The starting design is a 64-residue helical minibinder that lays two helices against the strands and neighboring helices of its target, an RNase H type-1 domain-containing protein from Lactobacillaceae.

Target sequence: MIKLYTDAASKNNLSSAGILLVHDKKQIQLSQPLAAGDNHQAEFQAAIAGFKQALSQFANEETVFFYSDSQLVIDSLNKNYSKHYQELLAELNSLIDSFKLVVWQWVPEKDNKGAHQLALQGLKKLTK

Starting binder: SLMETLEPILATLKRLYREYAERARAAGDAGDPAAEATNARIAEDYEYMVKTVSRLMVEEVDSQ

Every structure and binding outcome here is a computed prediction, not a measurement.

On the binder's first helix, Met3 rests on target Phe65, while Glu7 and Leu10 cover target Leu101. Glu7 also hydrogen-bonds to target Thr63, Lys14 to the backbone of target Val102, and Arg18 forms a salt bridge with target Asp97. On the second helix, Met57, Val58 and Val61 gather around target Phe65, Lys51 leans on target Asn78, and Asp62 pairs with target Lys3 and Tyr67.

Each step mutates the baseline, meaning the best binder so far.

## Step 1: Leu10Val/Glu47Tyr/Val58His

The predicted binding call for Leu10Val/Glu47Tyr/Val58His is a loss. In the baseline, Leu10 meets target Leu101, Val58 meets target Phe65 and Gln105, and Glu47 grazes target Asn78 and Lys79. The variant cannot be placed reliably, so its new contacts are unknown. Shortening one nonpolar side chain and making another polar may loosen the packing, but the three effects cannot be separated.

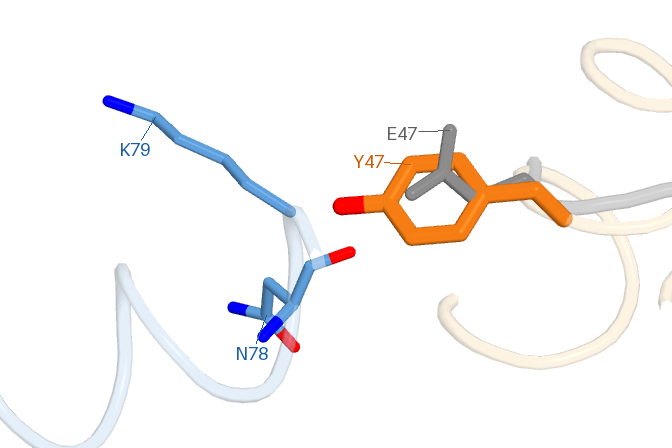
Glu47Tyr, overlaid on the baseline pose near target Asn78 and Lys79, with the old side chain gray, the new one orange and target residues blue. Each close-up shows one of several predicted models, with close polar atoms joined by dashes; the text counts only contacts that most of the models share.

## Step 2: Val58Leu

The binder bearing Val58Leu underperforms the baseline in predicted binding. Valine fits against target Phe65 and Gln105, whereas leucine yields no dependable arrangement. Both are hydrophobic, so the likely problem is shape: leucine is longer and branches farther from the backbone.

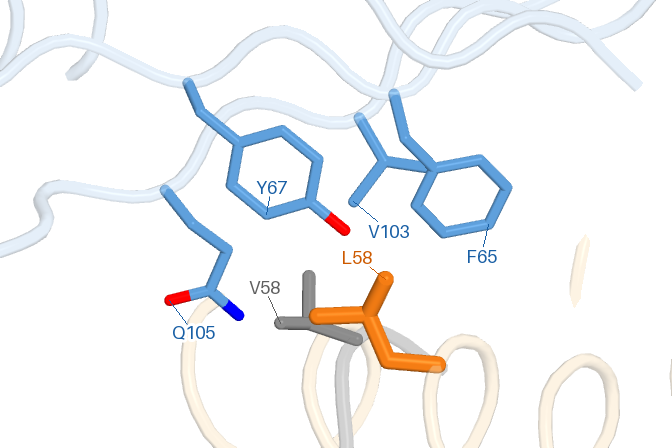
Val58Leu beside target Phe65, Tyr67, Val103 and Gln105.

## Step 3: Met57Phe

Modeled engagement of the target by the Met57Phe variant wanes. Met57 lies across target Phe65 and Val103, and with phenylalanine there the binder's position becomes uncertain. A rigid ring may be unable to follow a surface that flexible methionine accommodates.

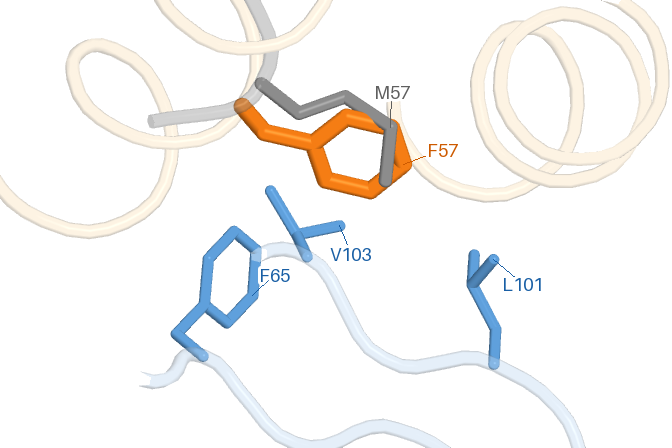
Met57Phe beside target Phe65, Leu101 and Val103.

## Step 4: Glu47Arg/Lys51Arg/Val58Leu

Glu47Arg/Lys51Arg/Val58Leu renders the design a weaker predicted binder, with no well-defined complex. Val58Leu is already unfavorable alone. Arg47 could add repulsion from target Lys79, and Arg51 alters the side chain lying against target Asn78, but neither arginine's effect is isolated.

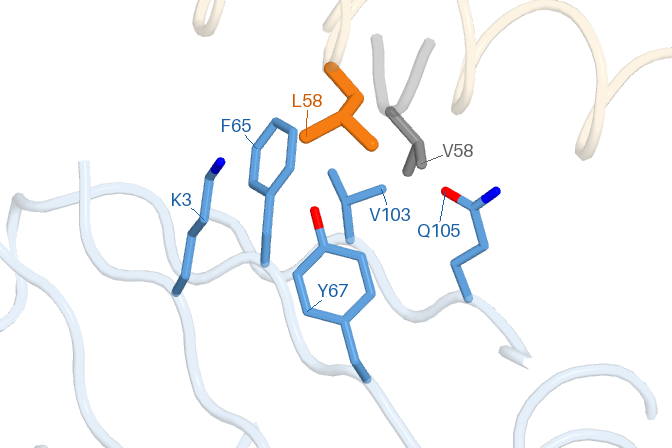
Val58Leu among target Lys3, Phe65, Tyr67, Val103 and Gln105.

## Step 5: Arg55Glu/Met57Ser/Val61Gly

The computed consequence of Arg55Glu/Met57Ser/Val61Gly is weakened binding. Arg55 only brushes target Gln105, but Met57 and Val61 together cover target Met1, Phe65 and Val103. Serine and glycine remove much of that nonpolar covering, and glycine also tends to destabilize helices. Either effect could explain why no settled pose emerges.

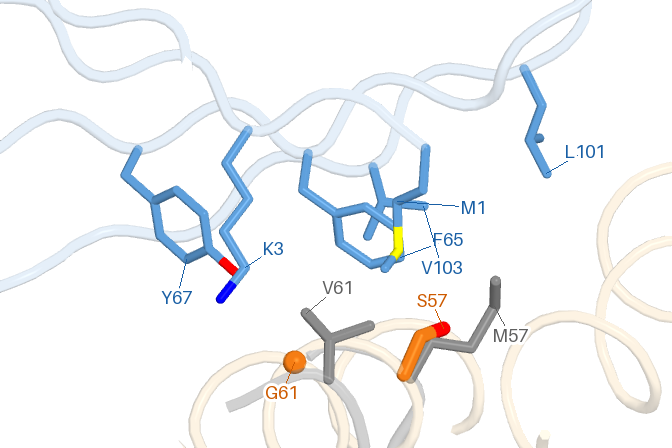
Val61Gly and Met57Ser, overlaid on the baseline pose near target Met1, Phe65 and Val103.

## Step 6: Met57Ile

For Met57Ile, the predicted binding call is a loss. Isoleucine keeps roughly the size and hydrophobicity of methionine, yet gives no trustworthy model of the contact with target Phe65 and Val103. Together with step 3, this suggests that the site prefers an unbranched, adaptable chain.

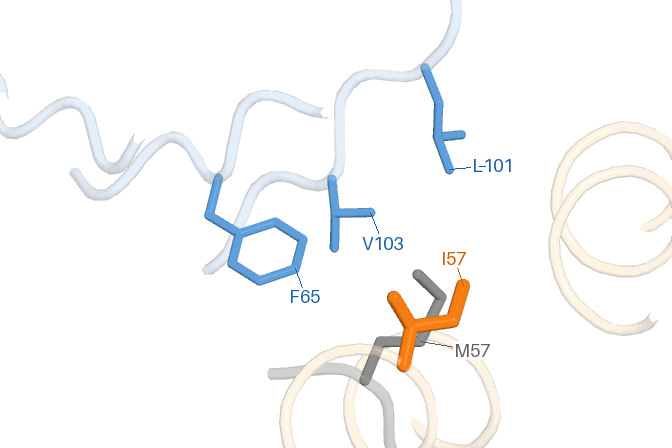
Met57Ile beside target Phe65, Leu101 and Val103.

## Step 7: Glu7Phe/Val58Tyr

The binder bearing Glu7Phe/Val58Tyr is predicted to underperform the baseline, and its placement is unresolved. Phenylalanine cannot reproduce the hydrogen bond from Glu7 to target Thr63, and tyrosine may crowd the space valine occupies beside target Phe65. The starting design remains the baseline.

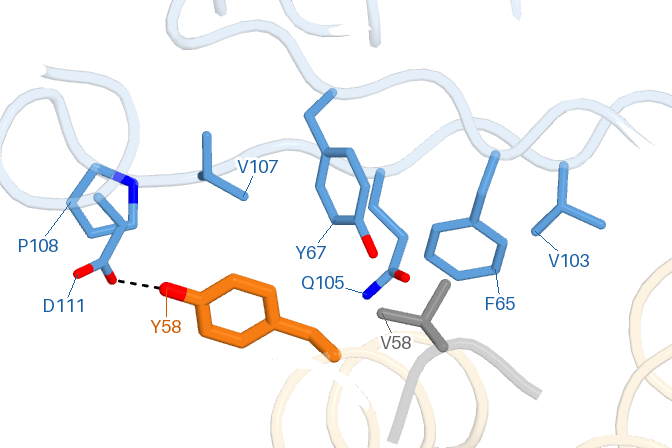
Val58Tyr near target Phe65, Tyr67, Gln105 and Pro108.

## Step 8: Ala21Gln/Lys51His/Val61Leu

Predicted engagement by the Ala21Gln/Lys51His/Val61Leu variant intensifies greatly. Ala21 has no lasting contact with the target, whereas Gln21 reaches far enough to hydrogen-bond with target Asn80 and the backbone of target Lys79. His51 gives up the contact with target Asn78. Leu61 stays on target Phe65 and exchanges target Met1 for Lys3.

The new hydrogen bonds are a plausible source of the gain, since an amide suits this polar patch, but this step cannot assign the credit. All three mutations enter the baseline.

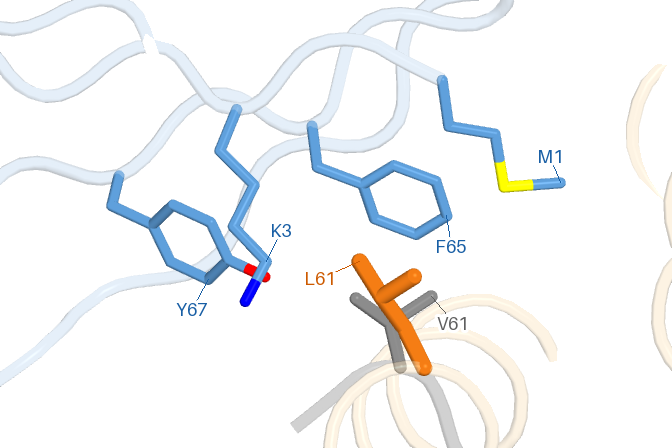
Val61Leu beside target Met1, Lys3, Phe65 and Tyr67.

## Step 9: Arg55Pro

Arg55Pro makes the binder far less potent in predicted binding, and no reliable complex is obtained. The glancing contact between Arg55 and target Gln105 seems too small to account for this. More likely, proline, which lacks a backbone amide hydrogen, distorts the helix that presents Met57 and Val58.

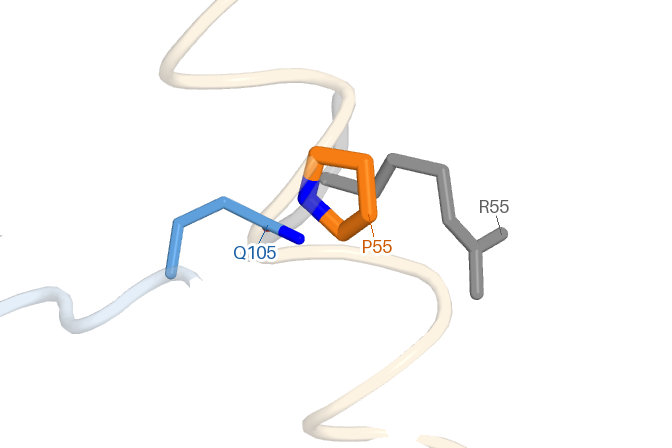
Arg55Pro, overlaid on the baseline pose near target Gln105.

## Step 10: Glu47Tyr

The modeled consequence of Glu47Tyr is greatly weakened binding. Glu47 only skims target Asn78 and Lys79, and the variant has no clear pose, so the contacts do not explain the size of the loss. The ring may be too bulky, or the attraction to Lys79 may be missed.

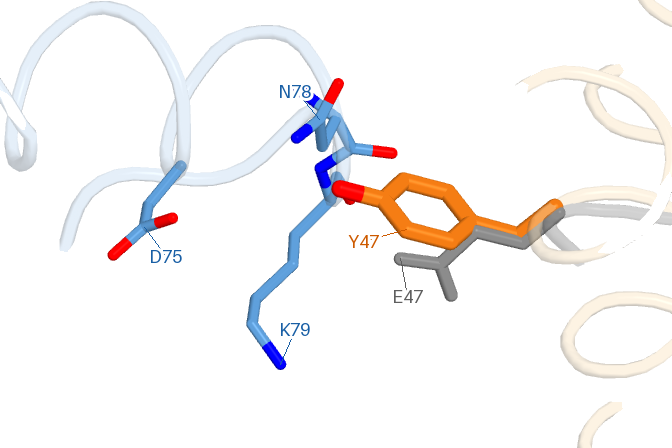
Glu47Tyr, overlaid on the baseline pose near target Asp75, Asn78 and Lys79.

## Step 11: Glu47Gln/Leu61Trp

The computed binding call for Glu47Gln/Leu61Trp is essentially no change. Gln47 gives up the negative charge but hydrogen-bonds to the backbone of target Asn78. Trp61 keeps target Lys3 and Phe65 and extends to Met1. Both mutations may be tolerated, or their effects may cancel. The added contacts bring no clear advantage, and neither mutation is kept.

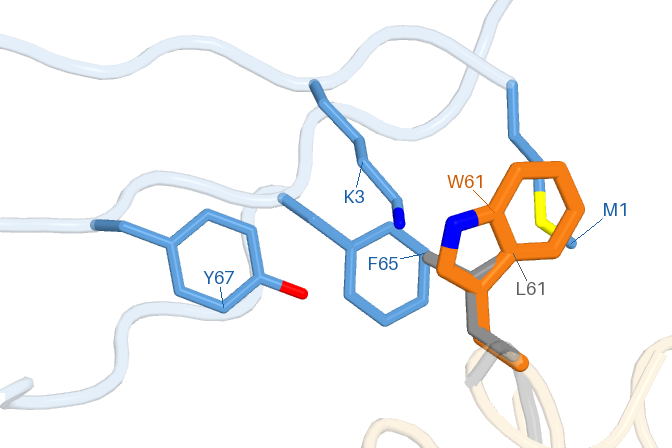
Leu61Trp beside target Met1, Lys3, Phe65 and Tyr67.

## Step 12: Glu7Val/Leu10Phe/Val58Asn

The binder bearing Glu7Val/Leu10Phe/Val58Asn falls far below the baseline in predicted binding. Val7 has no group to bond with target Thr63, Phe10 enlarges a side chain lying on target Leu101, and Asn58 puts a polar amide where valine meets target Phe65. Any of these could contribute, and the modeled complex is too uncertain to distinguish them.

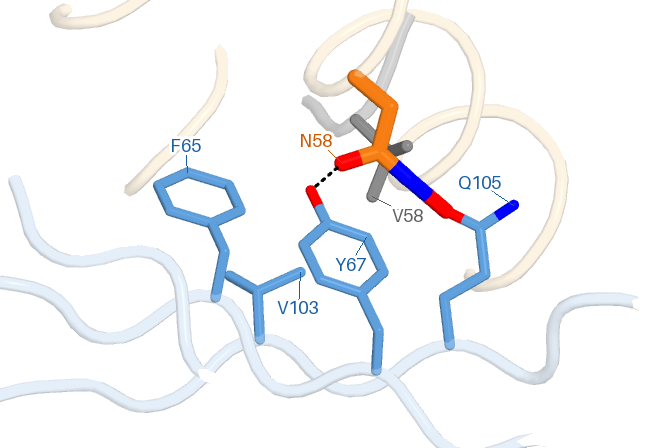
Val58Asn beside target Phe65, Tyr67, Val103 and Gln105.

## Step 13: Glu47Asn/Met57Thr

Computed engagement by the Glu47Asn/Met57Thr variant wanes sharply, leaving no credible pose. Threonine is short, branched and partly polar, so it probably cannot span target Phe65 and Val103 as methionine does. That agrees with the other replacements of Met57, although the shorter, neutral Asn47 may also cost something near target Lys79.

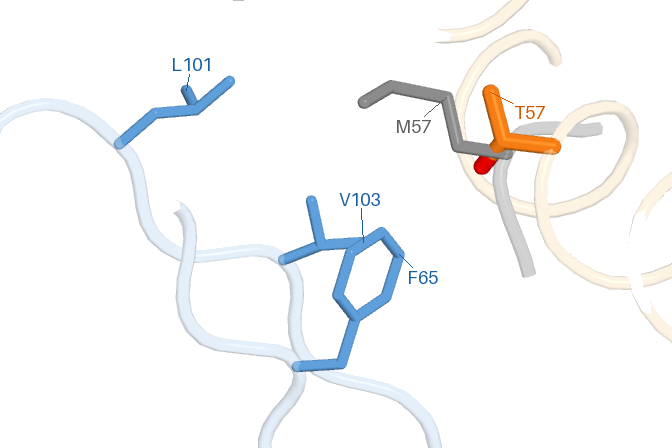
Met57Thr, overlaid on the baseline pose near target Phe65, Leu101 and Val103.

## Step 14: Lys14Tyr/His51Ser

Lys14Tyr/His51Ser renders the design a much weaker predicted binder, with no secure placement. Lys14 donates a hydrogen bond to the backbone of target Val102, a geometry that a stiff tyrosine may not match. His51 has no persistent target contact, which makes Lys14Tyr the likelier cause without proving it.

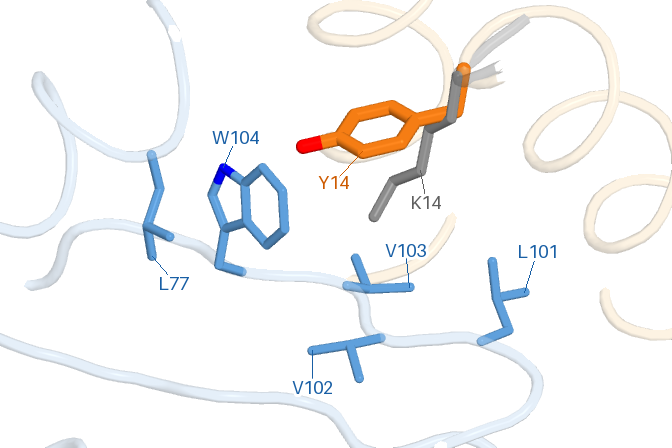
Lys14Tyr, overlaid on the baseline pose near target Leu101, Val102 and Trp104.

## Step 15: Glu7His/Lys14Thr/Arg18Glu

The expected consequence of Glu7His/Lys14Thr/Arg18Glu is severely weakened binding, and the new contacts cannot be determined. His7 changes the partner of target Thr63, and Thr14 is probably too short to reach target Val102. Arg18 lies only loosely against target Asn80, Asn93 and Asp97 in this baseline, but a glutamate there could be repelled by Asp97.

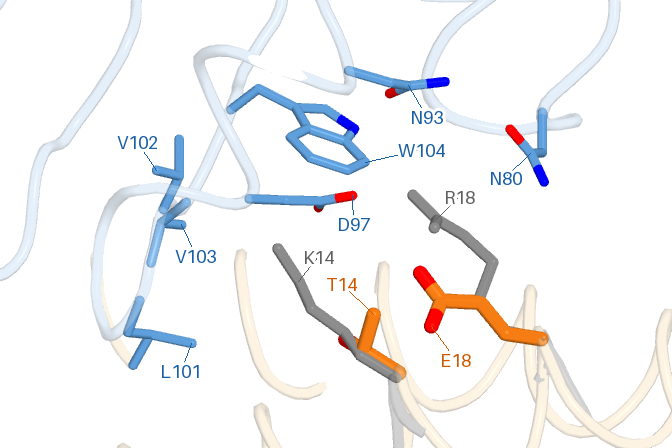
Lys14Thr and Arg18Glu, overlaid on the baseline pose near target Asn80, Asn93, Asp97 and Val102.

## Step 16: Leu61Val

The predicted binding call for Leu61Val is a gain. The restored valine touches target Met1 and Phe65, where leucine touches Lys3 and Phe65, an exchange that does not by itself explain the preference. The result implies that the large gain in step 8 comes from Ala21Gln, Lys51His or both. The baseline now carries those two mutations with Val61.

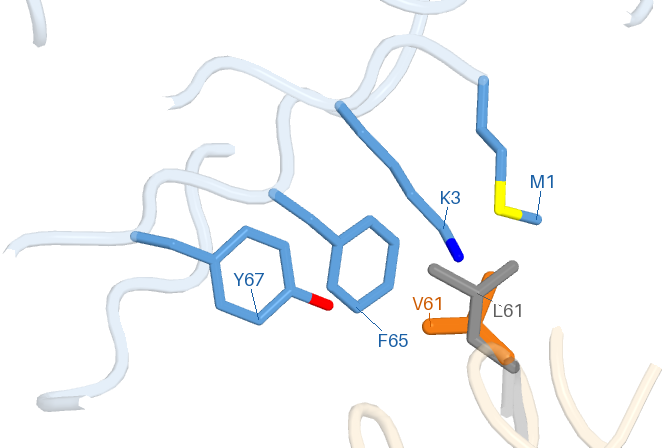
Leu61Val beside target Met1, Lys3, Phe65 and Tyr67.

## Step 17: Tyr17Met/Val61Leu

The binder bearing Tyr17Met/Val61Leu outperforms the baseline in predicted binding and replaces it. On the first helix, Tyr17 hydrogen-bonds to the backbone of target Asn78 and Lys79, whereas Met17 merely brushes target Asn78 and Trp104. Leu61 now covers target Met1, Lys3 and Phe65 together.

Contacts shift elsewhere too. Leu10 gains target Val103, Lys14 trades target Leu101 for Trp104, and Arg18 gains a hydrogen bond to the backbone of target Leu77. Gln21 loses its bonds to target Lys79 and Asn80 and is found bonded to the backbone of Asn78.

This variant differs from the step 8 design only by Tyr17Met and ranks above it, so methionine is favored when Leu61 is present. Removing the ring may let the first helix settle more snugly. Met17 with Val61 remains untested.

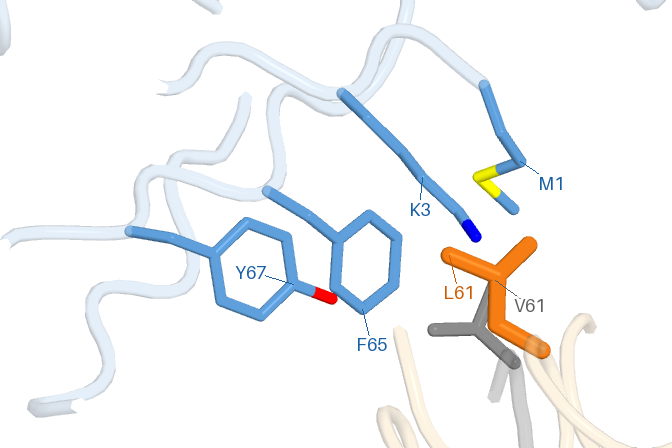
Val61Leu beside target Met1, Lys3, Phe65 and Tyr67.

## What the predictions favor

The best design overall is that of step 17. It carries Tyr17Met/Ala21Gln/Lys51His/Val61Leu, has a confidently modeled interface and ranks far above the start in predicted binding.

Final binder: SLMETLEPILATLKRLMREYQERARAAGDAGDPAAEATNARIAEDYEYMVHTVSRLMVEELDSQ

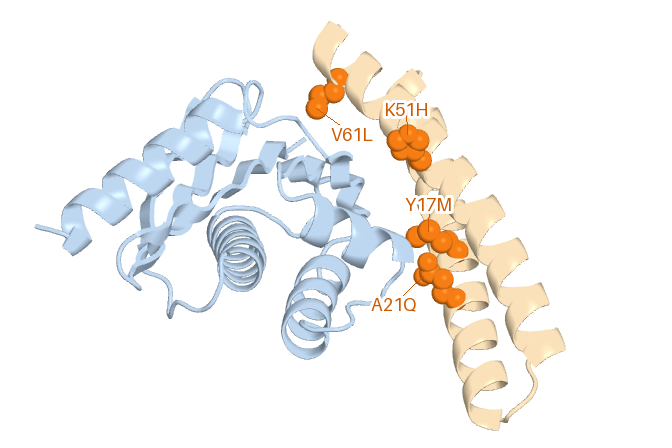
The whole final complex, with the target pale blue, the binder pale orange and the side chains that differ from the start as orange spheres.

The predictions favor a closely fitted nonpolar surface over target Phe65, Leu101 and Val103, supplied by binder Met3, Leu10, Met57, Val58 and residue 61. Single mutations support flexible methionine at 57 and compact valine at 58. Position 61 appears more permissive, accepting valine, leucine or tryptophan depending on the rest of the design.

Around this patch, the favored binder places long polar side chains: Glu7 at target Thr63, and Lys14, Arg18 and Gln21 at the target backbone of Val102, Leu77 and Asn78, respectively. Binder Glu47 and Asp62 form salt bridges with target Lys79 and Lys3. Support for most of these comes from modeled contacts and combined mutations, so their individual weights are uncertain. At 17, methionine is preferred alongside Leu61, despite the hydrogen bonds that tyrosine offers.

The predictions disfavor proline at 55, tyrosine at 47, branched, aromatic or small polar residues at 57, and larger or polar residues at 58. Variants that replace Glu7 or Lys14 also fare poorly, though always in combination with other mutations. The modeled target is best met by intact helices, nonpolar side chains of matching shape around Phe65, and polar side chains long enough to reach its exposed backbone.